The target is a DUF4258 domain-containing protein: MVTIRLTRHAEEKLERLKAIGITREKIIDTLSRRKKIREGQKGRKIIHAPLAENLIMRVVYEEIGDEILVITVYPARKERYE

The starting binder is an antibody Fv: VH: QVQLQESGPGLVAPSQSLSITCTVSGFSLDEYEVNWVRQPPGKGLEWLGMITGTGSAYYNSALKSRLSISKDNSKSQVFLKMNSLHTDDTARYYCARTSALTMDYWGQGTTLTVSS VL: DIVLTQSPASLSASVGETVTITCRASGNLNGILAWYQQKQGKSPQLLVYYTNQLADGVPSRFSGSGSGTQYSLKINSLQPEDFGSYYCQHDYSYSITFGGGTKLEIK

Predicted complex (target, then binder):
Amino acid sequence: MVTIRLTRHAEEKLERLKAIGITREKIIDTLSRRKKIREGQKGRKIIHAPLAENLIMRVVYEEIGDEILVITVYPARKERYE
Amino acid sequence: QVQLQESGPGLVAPSQSLSITCTVSGFSLDEYEVNWVRQPPGKGLEWLGMITGTGSAYYNSALKSRLSISKDNSKSQVFLKMNSLHTDDTARYYCARTSALTMDYWGQGTTLTVSS
Amino acid sequence: DIVLTQSPASLSASVGETVTITCRASGNLNGILAWYQQKQGKSPQLLVYYTNQLADGVPSRFSGSGSGTQYSLKINSLQPEDFGSYYCQHDYSYSITFGGGTKLEIK
């Protein structure tokens, strides 16, 4: 069983990110599938998911035991990461 | 605490090259994109280029032939190189982090003067 | 490339006034427009992103609006700390562009 939790920072931004299609549901669905994983420094990991025709969602997270902690989430230009 | 800090040579002669370093803390360069922006004295902001979390670099088309942006993730540093300097390149040079398609954290900037 | 045109280029106003700064684009921005404040001698600071979302710590007297090619930053009840320069910005494909800036001065 994987528990997914957001930091207070990520939670606070979530309401403002709804307008561009970033929701709690989308973050959880993306992490449950974990299809593209990029490893950041200090044990942080990065996953991309499609967001819109020209946008991706980047999710920065850590794995802590059997828990996933979402550090931050934001949109980025798809073309820059292909 | 997210921080960015630029360091550069201060004064450079025309036709020489500029090298400026942006040292970051509080985030990983794999996690975010970093931009270079300059501002000539009394003038507006001009975007120079950026480097993505994956290491791809993109440049202002008007300056592309003179610019190179690279990074060293292990040192938390981003590098700007600009060749063939002119006096018009005199400006304050900033690095800034991208989040949500915007620059949410900026360095204090470093001044470059191009003069004989 | 997208061109951003700010107006006015400069503006004088008194403390307590309400002002509006505009940013016009040469193409549709799809709401991806940010505003920055730069006080004299300081680095720019993010005020507004995605047209109308206030950055953390930004007072509610600031508001952004617009769509398509027309965007505005409104400052209600100007305070002494609001004087400085304001820039709009768009993130597009392989580049980022800024407007020419608006200098807001005390009358």

The site spans helical residues of the target, including H9, K13, R16, A19, I20 and E79 to Y81, and strand residues, including Q41, R58 and Y74 to R77. Binder residues are marked HC (heavy chain) or LC (light chain) and numbered sequentially along each chain; unmarked residues belong to the target. Every structure and outcome here comes from a model's view of the interface, not from measurement.

Q: HC T52, in CDR-H2, rests against the target's Y81. What does HC T52->L do?

A: Predicted binding is unchanged. The leucine leans on R80 instead of Y81, apparently trading one contact for another of similar worth. The starting sequence remains the best design so far.

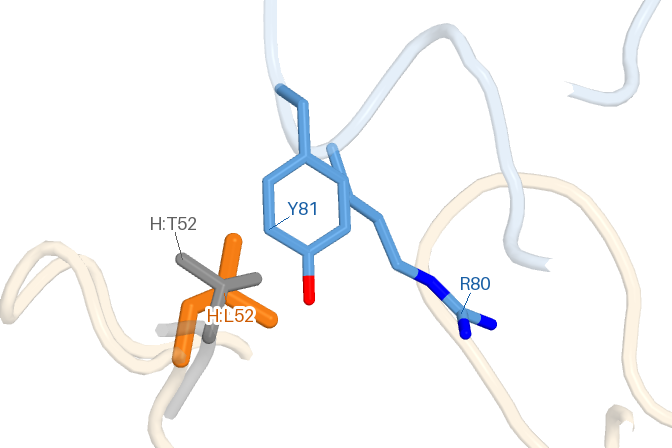
HC T52->L near R80 and Y81, with the old side chain gray, the new one orange and target residues blue. In every panel, a dashed line is a polar contact in that particular model; the text goes by what most predictions agree on, which may be fewer bonds.

Q: What happens with HC D30->S in CDR-H1?

A: The mutant is about as likely to bind, by the model. The aspartate's backbone hydrogen bond to R58 gives way to a serine contact with Q41, and HC S28 gains a hydrogen bond to Q41. The negative charge seems dispensable here, but the replacement is not kept.

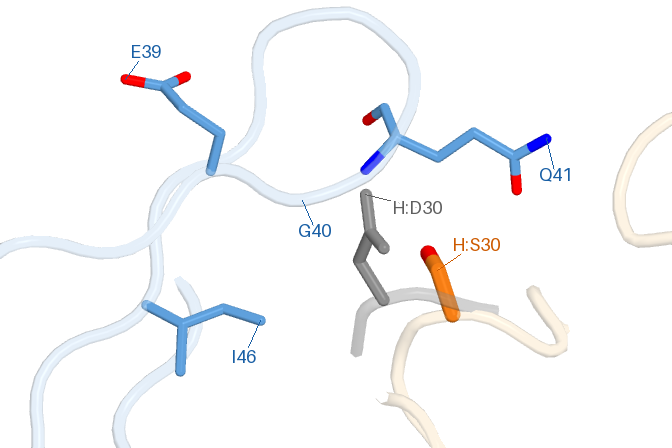
HC D30->S with the target's E39, G40, Q41 and I46.

Q: How does the design take HC T54->R in CDR-H2 together with LC D91->E in CDR-L3?

A: Predicted binding is greatly reduced, and the model cannot place the antibody reliably. Beforehand, HC T54 touches Y81, while LC D91 forms salt bridges with R77 and R80 and a backbone hydrogen bond to R77. Glutamate keeps the charge but may overshoot this arrangement, and the new arginine brings positive charge toward an already basic patch. Either could be responsible.

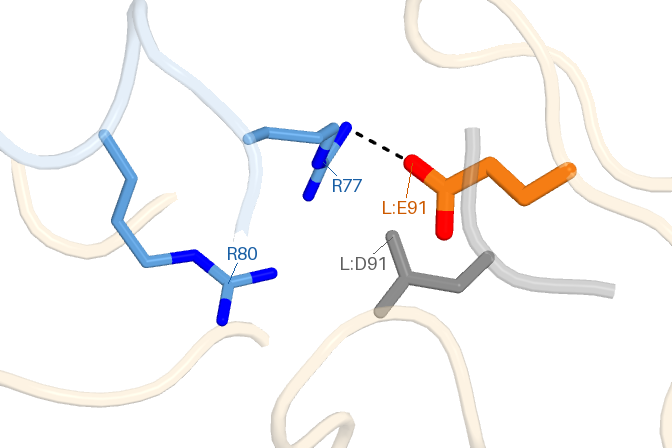
LC D91->E beside the target's R77 and R80.

Q: What comes of combining HC Y32->E, HC L101->S and LC Y50->F?

A: This is a poorer predicted binder. HC 32 leaves Y74 and hydrogen bonds to H9, and LC F50 extends the tyrosine's contact with A19 and I20 to R16 and L17. In CDR-H3, however, the leucine lies against L55, P75 and A76, whereas serine only grazes P75. LC S95 also loses its backbone hydrogen bond to R80. Uncovering a hydrophobic patch is a plausible cost, though the three replacements cannot be separated.

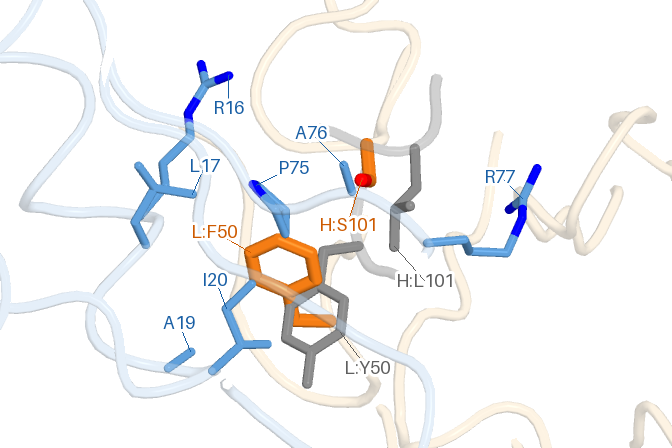
LC Y50->F and HC L101->S with the target's R16, L17, A19, I20, P75, A76 and R77.

Q: HC S99, in CDR-H3, hydrogen bonds to K13. What about HC S99->T?

A: The model finds binding about as likely as before. Threonine gives up that bond and just brushes Y74, while LC S93 gains a hydrogen bond to E79. The serine's bond may be worth little, or the gain may offset it.

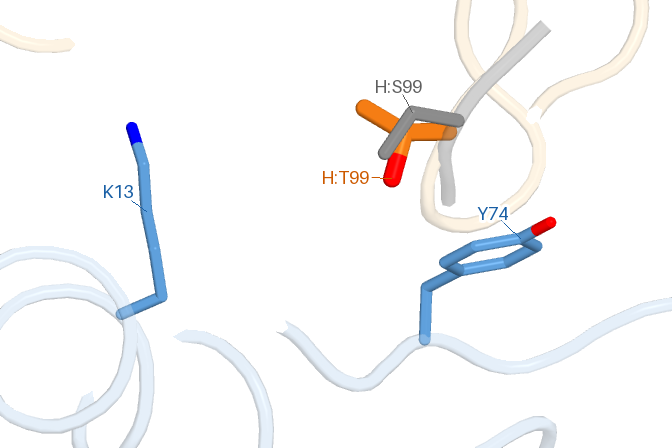
HC S99->T with the target's K13 and Y74.

Q: What follows from HC A100->P in CDR-H3 with LC S93->N in CDR-L3?

A: The mutant is far less likely to bind, by the model, and has no dependable docked position. The alanine originally sits against P75, and the serine makes a backbone hydrogen bond to R80. Proline restricts the backbone and removes its amide hydrogen, so it might distort CDR-H3, but the asparagine cannot be ruled out.

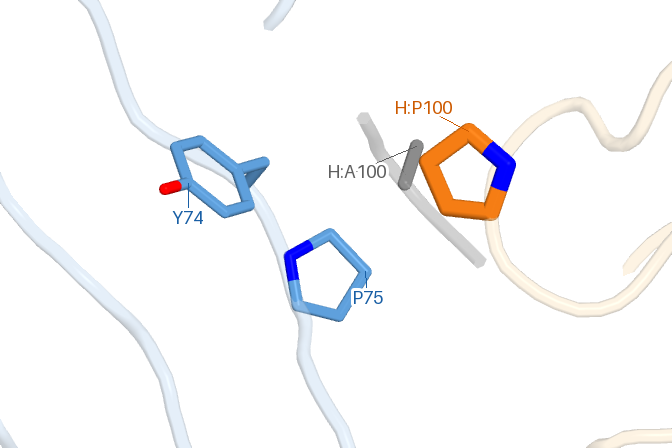
HC A100->P next to the target's Y74 and P75.

Q: And HC S99->L paired with LC D91->H?

A: Predicted binding falls sharply, with no trustworthy complex to inspect. Leucine cannot make the serine's side-chain hydrogen bond to K13, and histidine removes the negative charge that pairs with R77 and R80. Since threonine at HC 99 loses the K13 bond harmlessly, the missing acid is the likelier cause, though leucine's bulk may also matter.

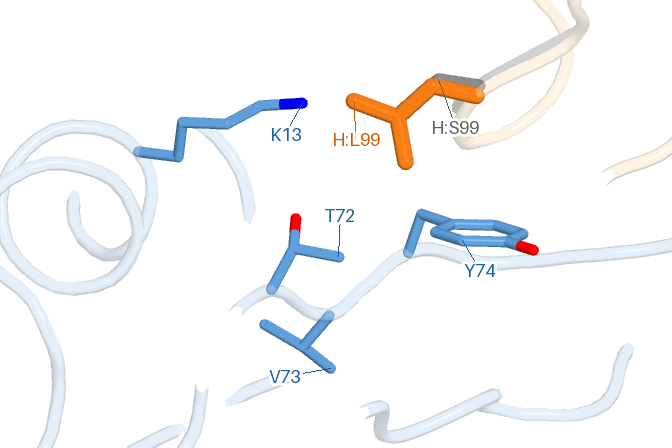
HC S99->L laid onto the earlier design's pose, with the target's K13, T72, V73 and Y74.

Q: What do the neighbouring CDR-H1 replacements HC D30->T and HC E31->D do?

A: They leave predicted binding where it was. HC 30 exchanges its backbone bond to R58 for contact with Q41. The shorter acid at HC 31 no longer reaches V60, but retains the salt bridge with R44 and the backbone hydrogen bond to Y74. This loop appears to have some slack.

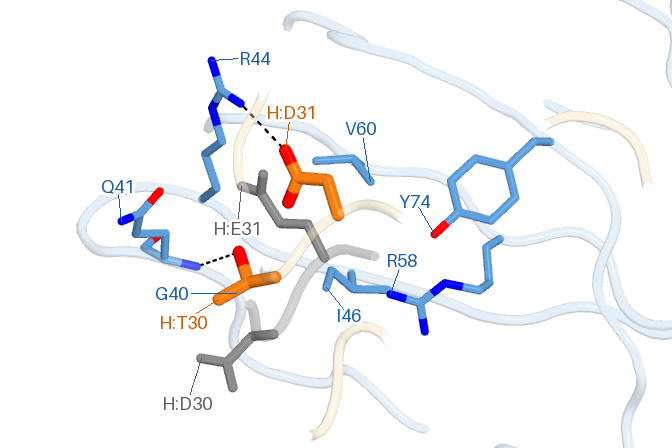
HC E31->D and HC D30->T with the target's G40, Q41, R44, I46, R58, V60 and Y74.

Q: How do HC Y32->F and LC S93->V fare together?

A: The result is neither a better nor a poorer predicted binder. Phenylalanine lies against Y74 as tyrosine does, suggesting that the hydroxyl is unnecessary. Valine preserves the backbone hydrogen bond to R80 and adds contact with E79, without evident benefit.

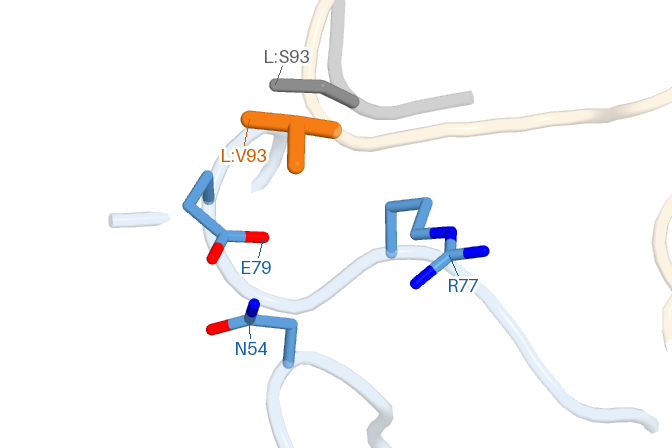
LC S93->V with the target's N54, R77 and E79.

Q: What is the effect of HC D30->Y, HC E31->Q and LC Y92->E?

A: Predicted binding is essentially unchanged. HC Y30 loses the backbone bond to R58 and only skims I46 and R58. HC Q31 gives up the R44 salt bridge, but touches R44, I46 and V60 and makes backbone hydrogen bonds to R58 and Y74.

In CDR-L3, where the tyrosine hardly meets R77 and R80, LC E92 forms a salt bridge with R77 and a backbone bond to R80. LC S93 gains a hydrogen bond to E79, and LC S95 loses its bond to R80. Gains and losses may cancel, so the starting sequence is still the best design so far.

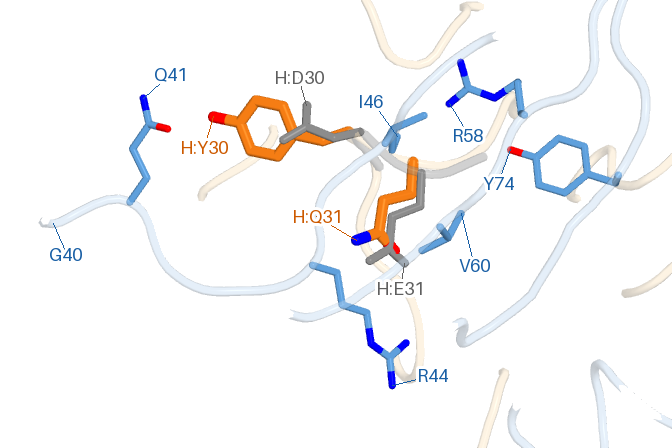
HC E31->Q and HC D30->Y with the target's G40, Q41, R44, I46, R58, V60 and Y74.

Q: LC I32, in CDR-L1, makes only slight contact with R77. What does LC I32->E bring?

A: By the model, this mutant is less likely to bind. The glutamate hydrogen bonds to H9 and forms a salt bridge with K13, but with the antibody docked differently. These attractive contacts belong to another arrangement, so they cannot be counted as additions to the original interface.

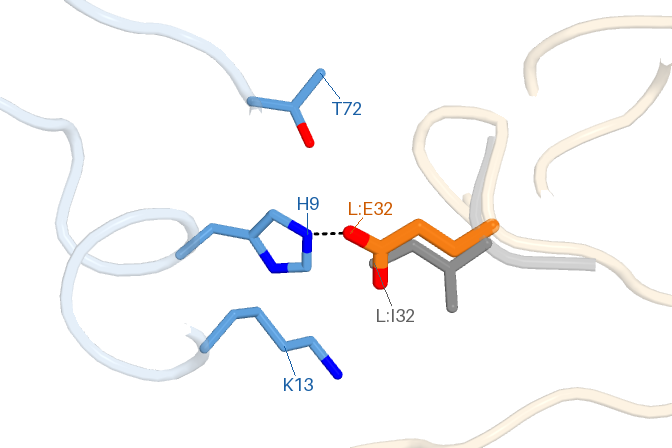
LC I32->E with the target's H9, K13 and T72, the old binder laid onto the new pose.

Q: What about HC M50->W, HC L101->E and LC Q53->E at once?

A: This is a much poorer predicted binder, and the model settles on no convincing placement. In the starting design HC M50 lies against R80, HC L101 covers L55, P75 and A76, and LC Q53 grazes R16. A charge on that hydrophobic patch is probably costly, in keeping with the setback involving serine at HC 101. Tryptophan might also crowd R80, and no replacement is isolated.

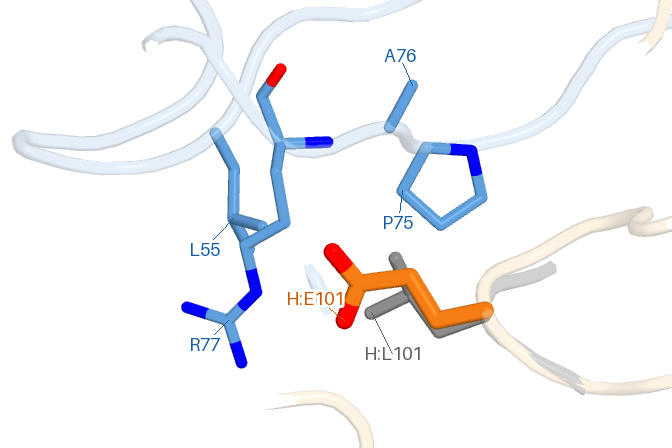
HC L101->E laid onto the earlier design's pose, with the target's L55, P75, A76 and R77.

Q: What does LC S93->K do on its own?

A: Predicted binding is improved. Lysine keeps the backbone hydrogen bond to R80 and lies along E79. Valine also reaches E79, in a mutant that shows no gain, so lysine's length or its positive charge near that acid may matter, although no salt bridge appears. LC D91 loses its salt bridge with R77 and LC S95 its bond to R80, so contacts explain the gain only partly. This mutant becomes the best design so far.

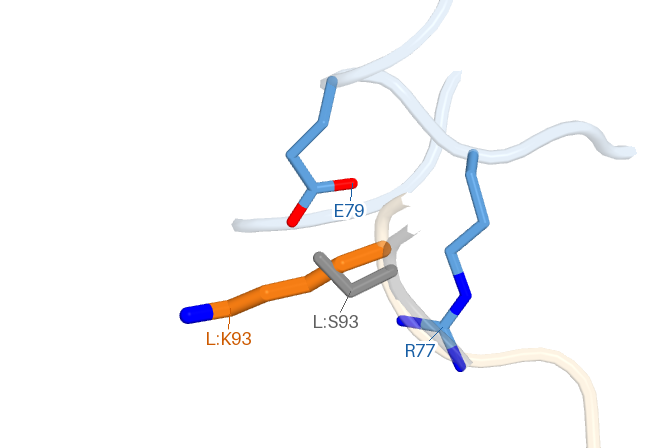
LC S93->K with the target's R77 and E79.

Q: With LC K93 in place, what does HC T52->L do?

A: Once again, predicted binding holds level. In this background threonine already touches both R80 and Y81, and leucine does the same, while HC D30 loses its backbone bond to R58. The threonine stays.

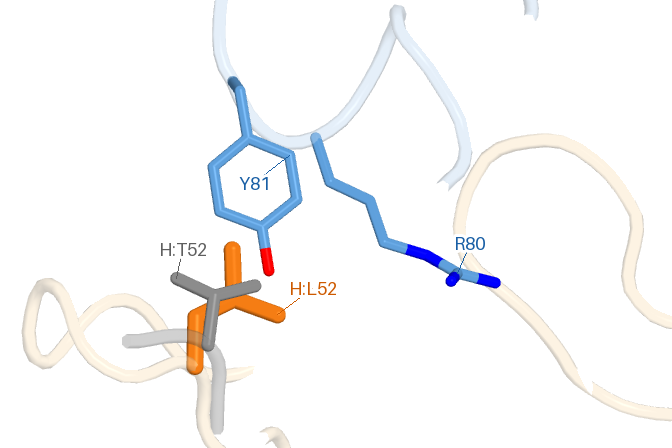
HC T52->L against the target's R80 and Y81.

Q: What happens when HC S99->E and LC N30->Y join LC K93?

A: The mutant is more likely to bind, by the model. HC 99 goes from faint contact with K13 and Y74 to resting against R16, bringing an acid to the basic helix. In CDR-L1, the asparagine has no lasting partner, whereas tyrosine reaches E53 and hydrogen bonds to it.

CDR-H1 also changes partners: HC E31 leaves R44 and V60 for a hydrogen bond to H9 and a salt bridge with K13, and HC D30 loses its bond to R58. Either replacement could drive the gain, and both enter the best design so far.

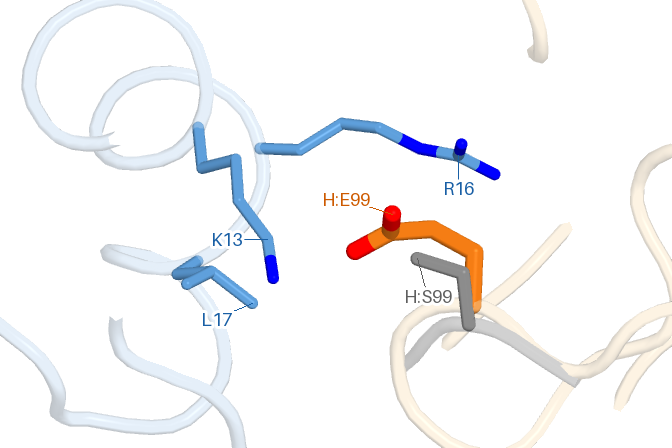
HC S99->E with the target's K13, R16 and L17, the old binder laid onto the new pose.

Q: On that background, how do HC T52->L, HC A57->T and LC G31->N fare?

A: Together they make a better predicted binder, and all are kept. HC 52 touches R80 and Y81 before and after, while neither HC 57 nor LC 31 has a consistent target contact in either form. Elsewhere, HC Y32 gains contact with H9, HC L101 with P75, and LC Y49 hydrogen bonds to the backbone of R16, while HC D104 loses a salt bridge with R16. The replaced residues' own contacts do not explain the gain; an indirect adjustment of the loops is possible.

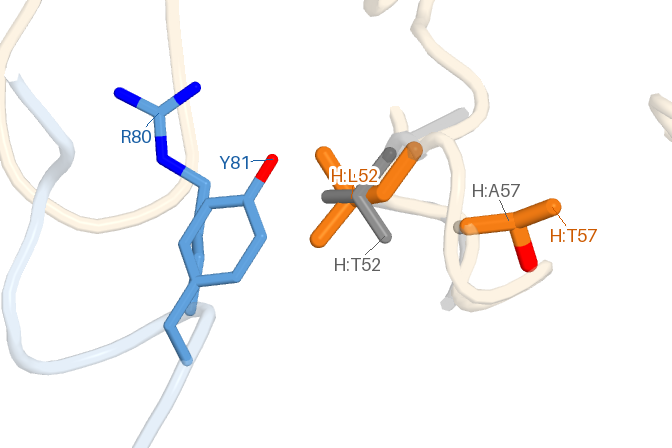
HC T52->L and HC A57->T with the target's R80 and Y81.

The best design overall carries HC T52->L, HC A57->T, HC S99->E, LC N30->Y, LC G31->N and LC S93->K. It is far more likely to bind than the start, by the model, and its interface is predicted with confidence: VH: QVQLQESGPGLVAPSQSLSITCTVSGFSLDEYEVNWVRQPPGKGLEWLGMILGTGSTYYNSALKSRLSISKDNSKSQVFLKMNSLHTDDTARYYCARTEALTMDYWGQGTTLTVSS VL: DIVLTQSPASLSASVGETVTITCRASGNLYNILAWYQQKQGKSPQLLVYYTNQLADGVPSRFSGSGSGTQYSLKINSLQPEDFGSYYCQHDYKYSITFGGGTKLEIK

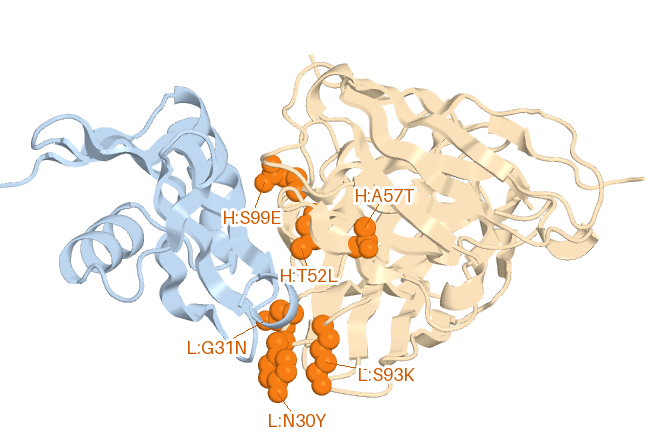
The whole final complex, with the target pale blue, the binder pale orange and side chains that differ from the start as orange spheres.

What does this target want from a binder? The predictions favor acids facing its basic residues. In the final complex LC D91 pairs with both R77 and R80, HC E33 with R80, and HC E31 and HC E99 with K13. They also favor nonpolar or aromatic cover: HC L101 on L55 and P75, LC Y50 on A19 and I20, LC Y49 on R16, and HC M50, HC L52 and HC Y58 around R80 and Y81. At the target's acidic spots, the favored design offers lysine at LC 93 beside E79 and tyrosine at LC 30 bonded to E53. HC 30 accepts varied side chains.

The predictions argue against an acid at LC 32, which changes the docking. They also counsel against replacing LC D91, making HC 101 polar or charged, and putting proline at HC 100, though these warnings all come from mutants with several replacements.